# Fitting a nanobody to a ZPR1-type zinc finger protein

The surface our nanobody starts on is an exposed strand edge and the neighboring helices, where greasy side chains lie among charged ones. It belongs to a zinc finger ZPR1-type domain-containing protein from Candidatus Marsarchaeota group 2, and the sequence shown may be just one domain.

Target: MSSTYEALVLDEPCTRCNFPKIEMRRLVYMSPNEFEVLVFVCPNCGYHQSYIADLNSKKPVRYTIYINQQSDLNTLIYRSPQADIAIPELGLEVDHTGFTQAKITTVEGFLLEAKSQVDALFTKSEAEKFLAITEAALKGRLKFTFILDDESGASWVKARTGTNYEVEYQQNT

Starting nanobody: QVQLVESGGGLVQVGGSLRLSCVVSGSTSSMNLIGWYRQAPGKRREMVADINKEGYKLYAGSVKGRFTISRDNAKKTSYLQMNNVKPEDTGVYYCRLLDGGDYWGQGTQVTVSS

Predicted starting complex, target first:
Amino acid sequence: MSSTYEALVLDEPCTRCNFPKIEMRRLVYMSPNEFEVLVFVCPNCGYHQSYIADLNSKKPVRYTIYINQQSDLNTLIYRSPQADIAIPELGLEVDHTGFTQAKITTVEGFLLEAKSQVDALFTKSEAEKFLAITEAALKGRLKFTFILDDESGASWVKARTGTNYEVEYQQNT
Amino acid sequence: QVQLVESGGGLVQVGGSLRLSCVVSGSTSSMNLIGWYRQAPGKRREMVADINKEGYKLYAGSVKGRFTISRDNAKKTSYLQMNNVKPEDTGVYYCRLLDGGDYWGQGTQVTVSS
């Protein structure tokens, strides 16, 4: 993974302690996609905020991640606000309705969030099936396919050695 | 007061496609959980698909891969896209909203003919 780093001191006070100068740290990752992380840090109290921004103009993209063993669950995903996710073996689809900020998560982290969302509101027998099969998936007892579709093209996947995935780009017409 | 109005039902050939719409009026802005149920003659009403406000979707096994639920929060509308329909998809389709209360539409008939 290639990256660059820079830091600047800004004439802006900390929102927590009013120290008069905050530091902005900028990290730009060049692979697999260009994105930046901006971290605003107060050097006096340590309060910080971070933002992730995509630097590339992109074609629509589909990632297909094959989860065949438990270590594949550690695959890292940057999900843009335009990305939809499907896991056919779990009967799960998650469109980007209500998803307003990009997020970095693992496949495991995504499954844990999906369990929480379904458990909170879905009370019928299909929810019970989903919760049981997802638990099996989290324990490495079910092979599944994680599909991410992103019309903005800003999403990316970083897989560990030995994890299989595919990327497909679609034409913008 | 909350009202749900379905539209888009009708006659469709086996293997064809149909799109149902459900417009919610008089409700809160959240539409926590909205979905589609169906009832064939002589059978119990069954869940077809649900979608929550975060975009999480669950489908009945019998429609998985053929039907797609979606929602447009700005228009307070849910859609059910029915593709590759089968004779067993025939029935009355009801929109359901769980949002502080449990609300149902009047239903729209879908008939699949061969």

Numbering runs sequentially along each chain, without an antibody scheme. The nanobody's CDR2 region lies along target E93 to D95 and reaches across to target Q117, F122 and F130. Every structure and outcome here is a computed prediction of binding, with no assay behind it.

Each step mutates the nanobody's CDR2 and is compared with the working design, initially the starting sequence.

## Step 1

Q: What do I51M and N52D do?

A: They bring a large predicted loss, with no reliable pose. I51 only grazes the target, but N52 hydrogen-bonds to target Q117 and rests against F122. Aspartate gives up the amide's hydrogen-bond donor and puts a charge beside that ring, which may be the cost.

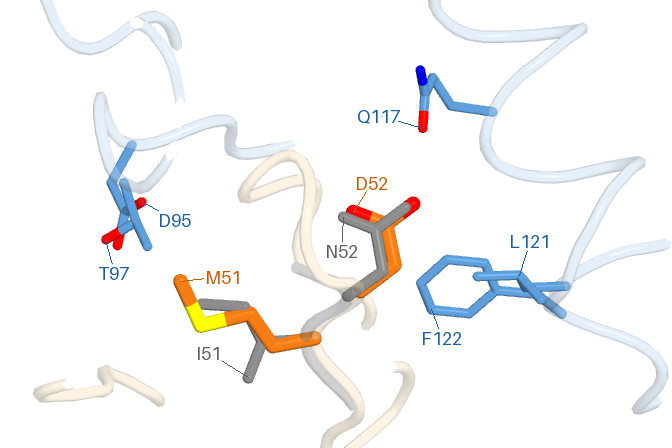
I51M and N52D on the earlier pose near target Q117 and F122, with old side chains gray, new ones orange and target residues blue. Only one of the repeated predictions is pictured each time, with dashes for its possible hydrogen bonds; some don't hold up in repeat predictions, and the text doesn't count them.

## Step 2

Q: How do D50Y and G55Q fare?

A: The predicted loss is large, and the binding mode becomes uncertain. In the working design, D50 touches target F122 and G55 makes a backbone hydrogen bond with target D95. Both replacements add bulk, so crowding is plausible at either site.

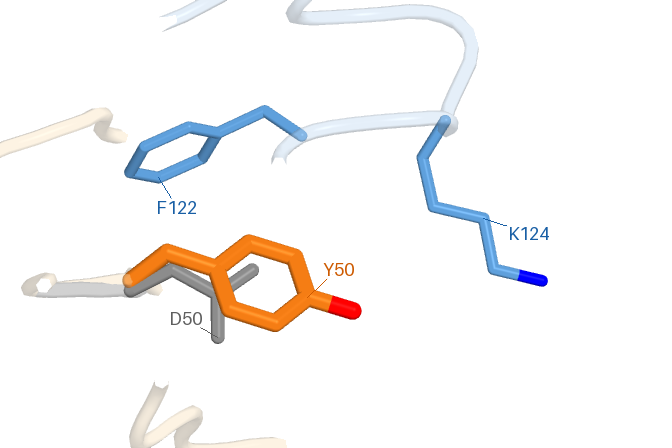
D50Y overlaid on the earlier pose beside target F122 and K124.

## Step 3

Q: What about E54N with L58Y?

A: This pair gives a large predicted loss and no trustworthy placement. E54 lies against target Q117, while L58 nestles among target F122, A127 and F130. Tyrosine's ring and hydroxyl may fit that greasy patch poorly, though E54N could contribute.

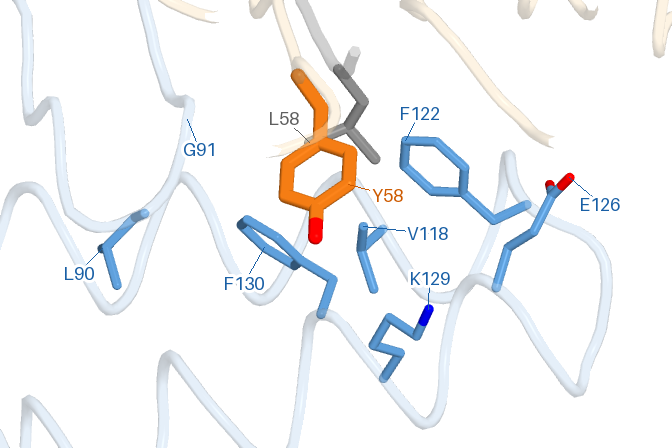
L58Y among target V118, F122, E126 and F130.

## Step 4

Q: What follows from D50I and E54D?

A: A large predicted loss follows, without a dependable pose. Isoleucine might seem a natural partner for target F122, and aspartate merely shortens the acid beside target Q117. The original contacts do not explain the result.

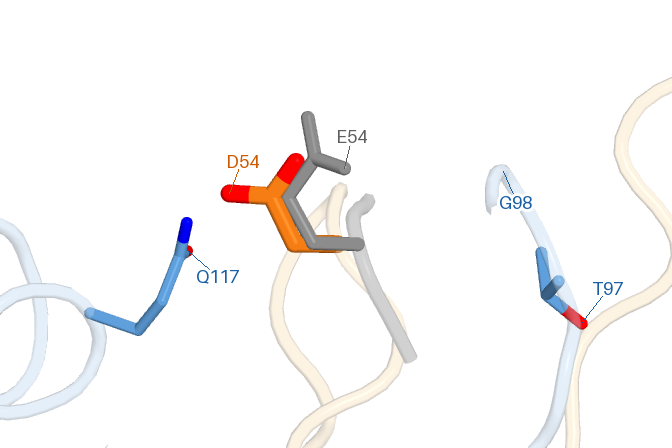
E54D on the earlier pose near target T97, G98 and Q117.

## Step 5

Q: How does the nanobody take N52V and L58I?

A: It suffers a large predicted loss, and its placement is unclear. Valine cannot make N52's side-chain hydrogen bond to target Q117. Isoleucine branches closer to the backbone than leucine and may meet target F122 and F130 less snugly.

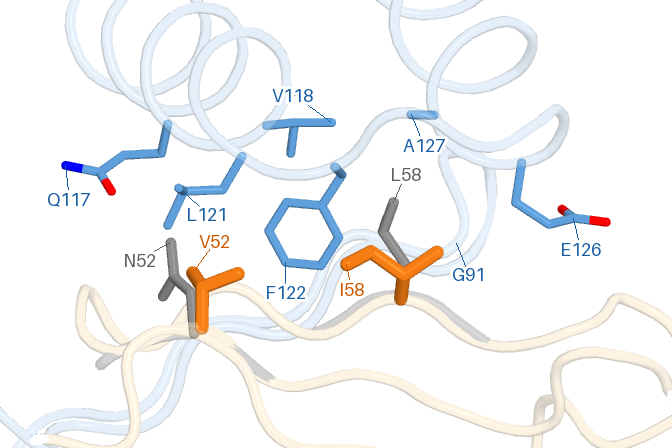
N52V and L58I on the earlier pose near target Q117, V118 and F122.

## Step 6

Q: And N52V together with G55D?

A: The prediction is about level, but the pose changes. V52 now sits against target L10, M24 and F40, away from Q117 and F122. D55 has no consistent partner, where glycine bonded to the backbone of target D95. Repulsion between the aspartates might disfavor the old arrangement. The starting sequence remains the working design.

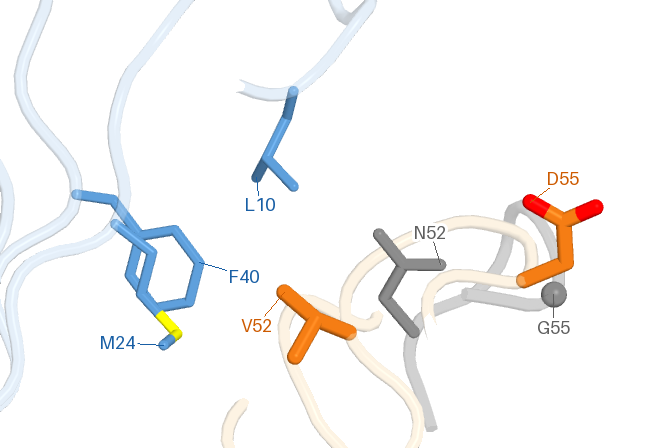
N52V and G55D with target L10, M24 and F40, the old binder laid onto the new pose.

## Step 7

Q: Where do N52K and K53N lead?

A: They lead to a predicted loss, with no convincing pose. K53 only brushes target G98, so suspicion falls more on position 52, where a long, charged lysine replaces the compact amide beside target Q117 and F122.

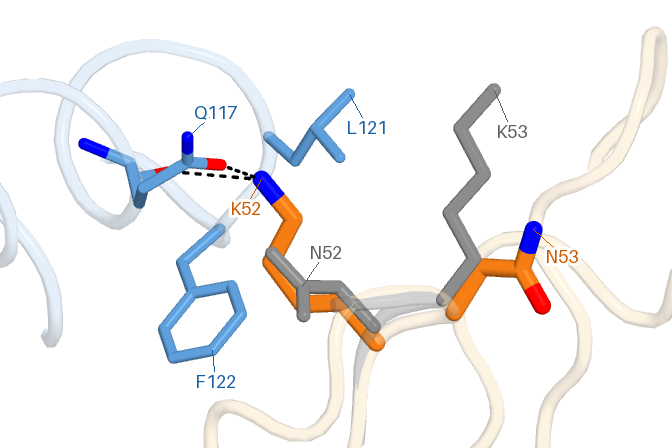
N52K and K53N near target Q117, L121 and F122.

## Step 8

Q: What happens with L58M and Y59E?

A: The result is a large predicted loss and an unsettled binding mode. Y59 lies against target E93 and hydrogen-bonds to it, so glutamate would set acid against acid. Flexible methionine may also replace leucine imperfectly beside target F122 and F130.

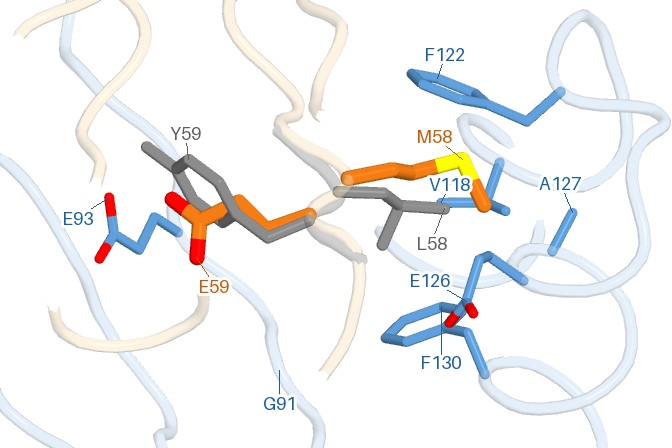
L58M and Y59E on the earlier pose near target E93, F122 and F130.

## Step 9

Q: What do G55V and Y56W do?

A: They bring a large predicted gain and become part of the working design. V55 keeps the backbone bond to target D95 and adds packing against D95 and G98. Y56 touched target V94, A114 and Q117; W56 keeps these and also reaches L92, F110, E113 and F122. The broader ring probably fills the groove between strand and helix better, although neither mutation is tested alone.

Nearby, L58 picks up target L92, and D50 comes up against the like-charged target E126. N52's hydrogen bond and E54's packing with target Q117 both go, as does K57's packing on target D95.

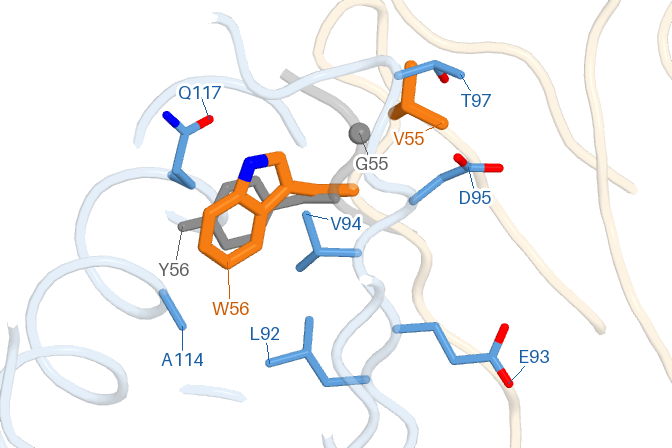
G55V and Y56W with target L92, V94, D95, A114 and Q117.

## Step 10

Q: How do D50Y and L58D fare?

A: They produce a large predicted loss, leaving no reliable pose. L58 is surrounded by target L92, V118, F122 and F130, where burying a charge should be costly. That could mask any benefit from removing D50's charge near target E126.

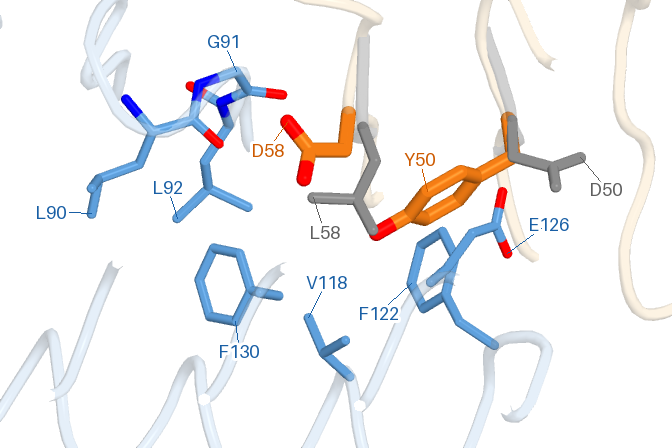
D50Y and L58D on the earlier pose near target L92, F122, E126 and F130.

## Step 11

Q: What about K57Y with Y59F?

A: The predicted loss is large, and placement is uncertain. K57 bonds to the backbone of target E93 and forms a salt bridge with D95, which tyrosine cannot do. Phenylalanine also lacks the hydroxyl that Y59 can offer target E93, so either change could matter.

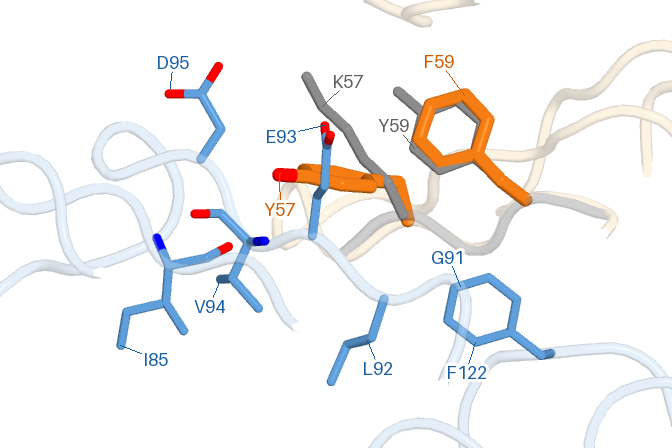
K57Y and Y59F on the earlier pose along target G91, E93 and D95.

## Step 12

Q: What if K57Y is paired with D50Y?

A: Again there is a large predicted loss with no dependable pose. The lysine that bridges to target D95 is gone, and a bulky ring replaces the aspartate beside target F122 and E126. Both mutations have appeared only in losing pairs, so blame is hard to divide.

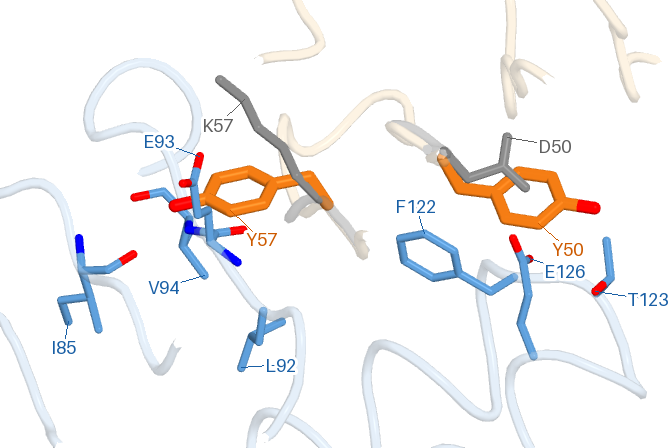
D50Y and K57Y on the earlier pose near target E93, F122 and E126.

## Step 13

Q: What comes of V55G and L58I?

A: A large predicted loss, even with W56 in place. G55 keeps the backbone bond to target D95 but loses the packing on D95 and G98. I58 holds target F130 while letting go of L92, V118 and F122. N52 slips off target F122 and regains its hydrogen bond to Q117, suggesting that this bond cannot make up for lost packing.

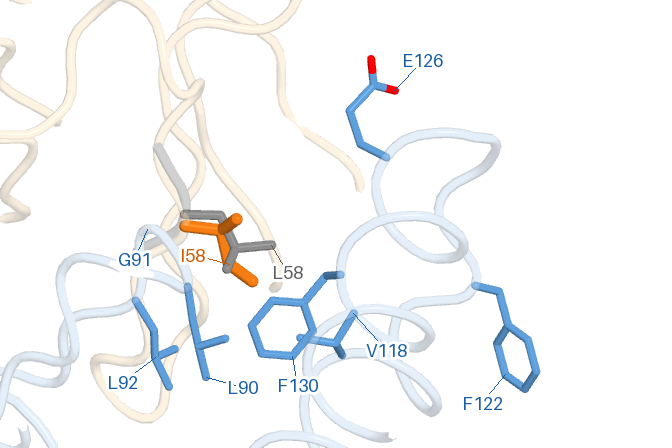
L58I among target L92, V118, F122 and F130.

## Step 14

Q: And V55G with W56S?

A: This pair shows a large predicted loss and no credible pose. Glycine removes the side chain lying on target D95 and G98. Small, polar serine probably leaves empty the groove that tryptophan fills between target V94 and Q117.

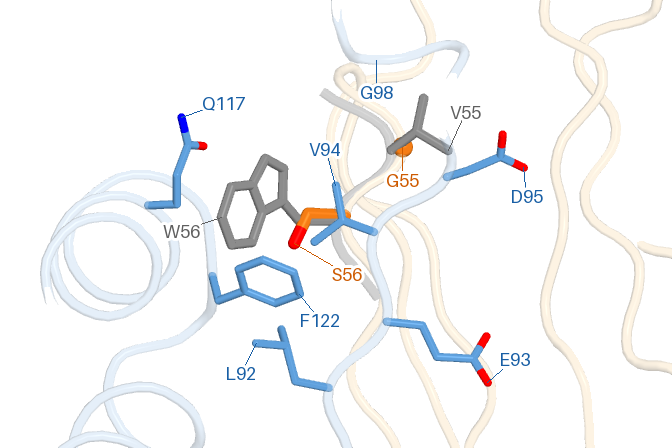
V55G and W56S on the earlier pose near target V94, D95 and Q117.

## Step 15

Q: How does the nanobody take E54L and K57H?

A: It takes a large predicted loss, with its binding mode in doubt. E54 now only skims target G98, Q117 and L121, making K57H the likelier cause. Histidine is shorter and mostly uncharged, a poor substitute in the salt bridge to target D95.

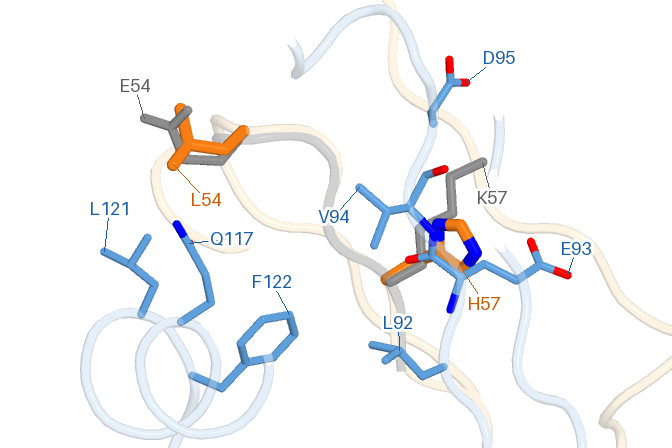
E54L and K57H on the earlier pose near target E93, D95 and Q117.

## Step 16

Q: What do V55M and Y59F do?

A: They give a predicted gain, and both join the working design. Like valine, M55 bonds to the backbone of target D95 and packs against D95 and G98. F59 loses the hydrogen bond to target E93 but still rests on it and keeps a backbone bond to G91. With no new partners, the contacts leave the gain unexplained. The hydroxyl looks dispensable, pointing to K57Y as the likelier problem in step 11.

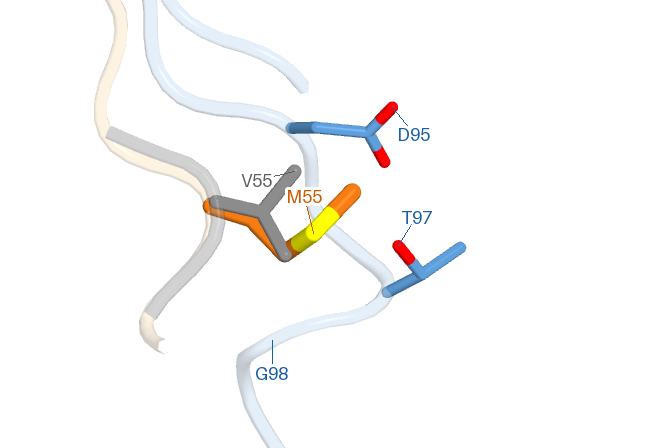
V55M beside target D95, T97 and G98.

## The final design

The best design carries G55M, Y56W and Y59F. It shows a large predicted gain over the start, and its interface is modelled with confidence.

Final nanobody: QVQLVESGGGLVQVGGSLRLSCVVSGSTSSMNLIGWYRQAPGKRREMVADINKEMWKLFAGSVKGRFTISRDNAKKTSYLQMNNVKPEDTGVYYCRLLDGGDYWGQGTQVTVSS

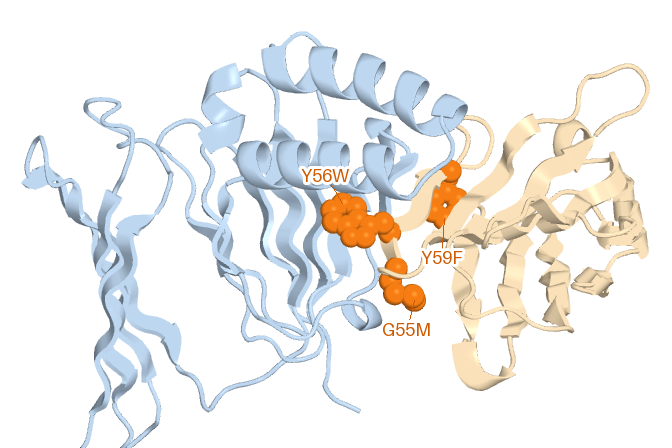
The final complex, target pale blue and nanobody pale orange, with the side chains changed from the start as orange spheres.

## What this target wants

The predictions favor a binder that pairs with the target's strand edge, through backbone bonds from positions 55, 57 and 59 to target D95, E93 and G91. Along it, they favor methionine or valine at 55, lysine at 57 for the salt bridge to target D95, and an aromatic ring at 59.

Beside the strand, they favor hydrophobic packing: tryptophan at 56 in the groove, and leucine at 58 against target L92, V118, F122 and F130. Nanobody L33, D50 and N52 also gather around target F122.

They argue against shrinking 56, removing the charge at 57, reshaping leucine 58, or putting acids at 55 and 59 near the acidic strand edge. Even D50, despite its like-charged neighbor, is never replaced in a winning design. Since every mutation comes with a partner, these preferences remain inferences.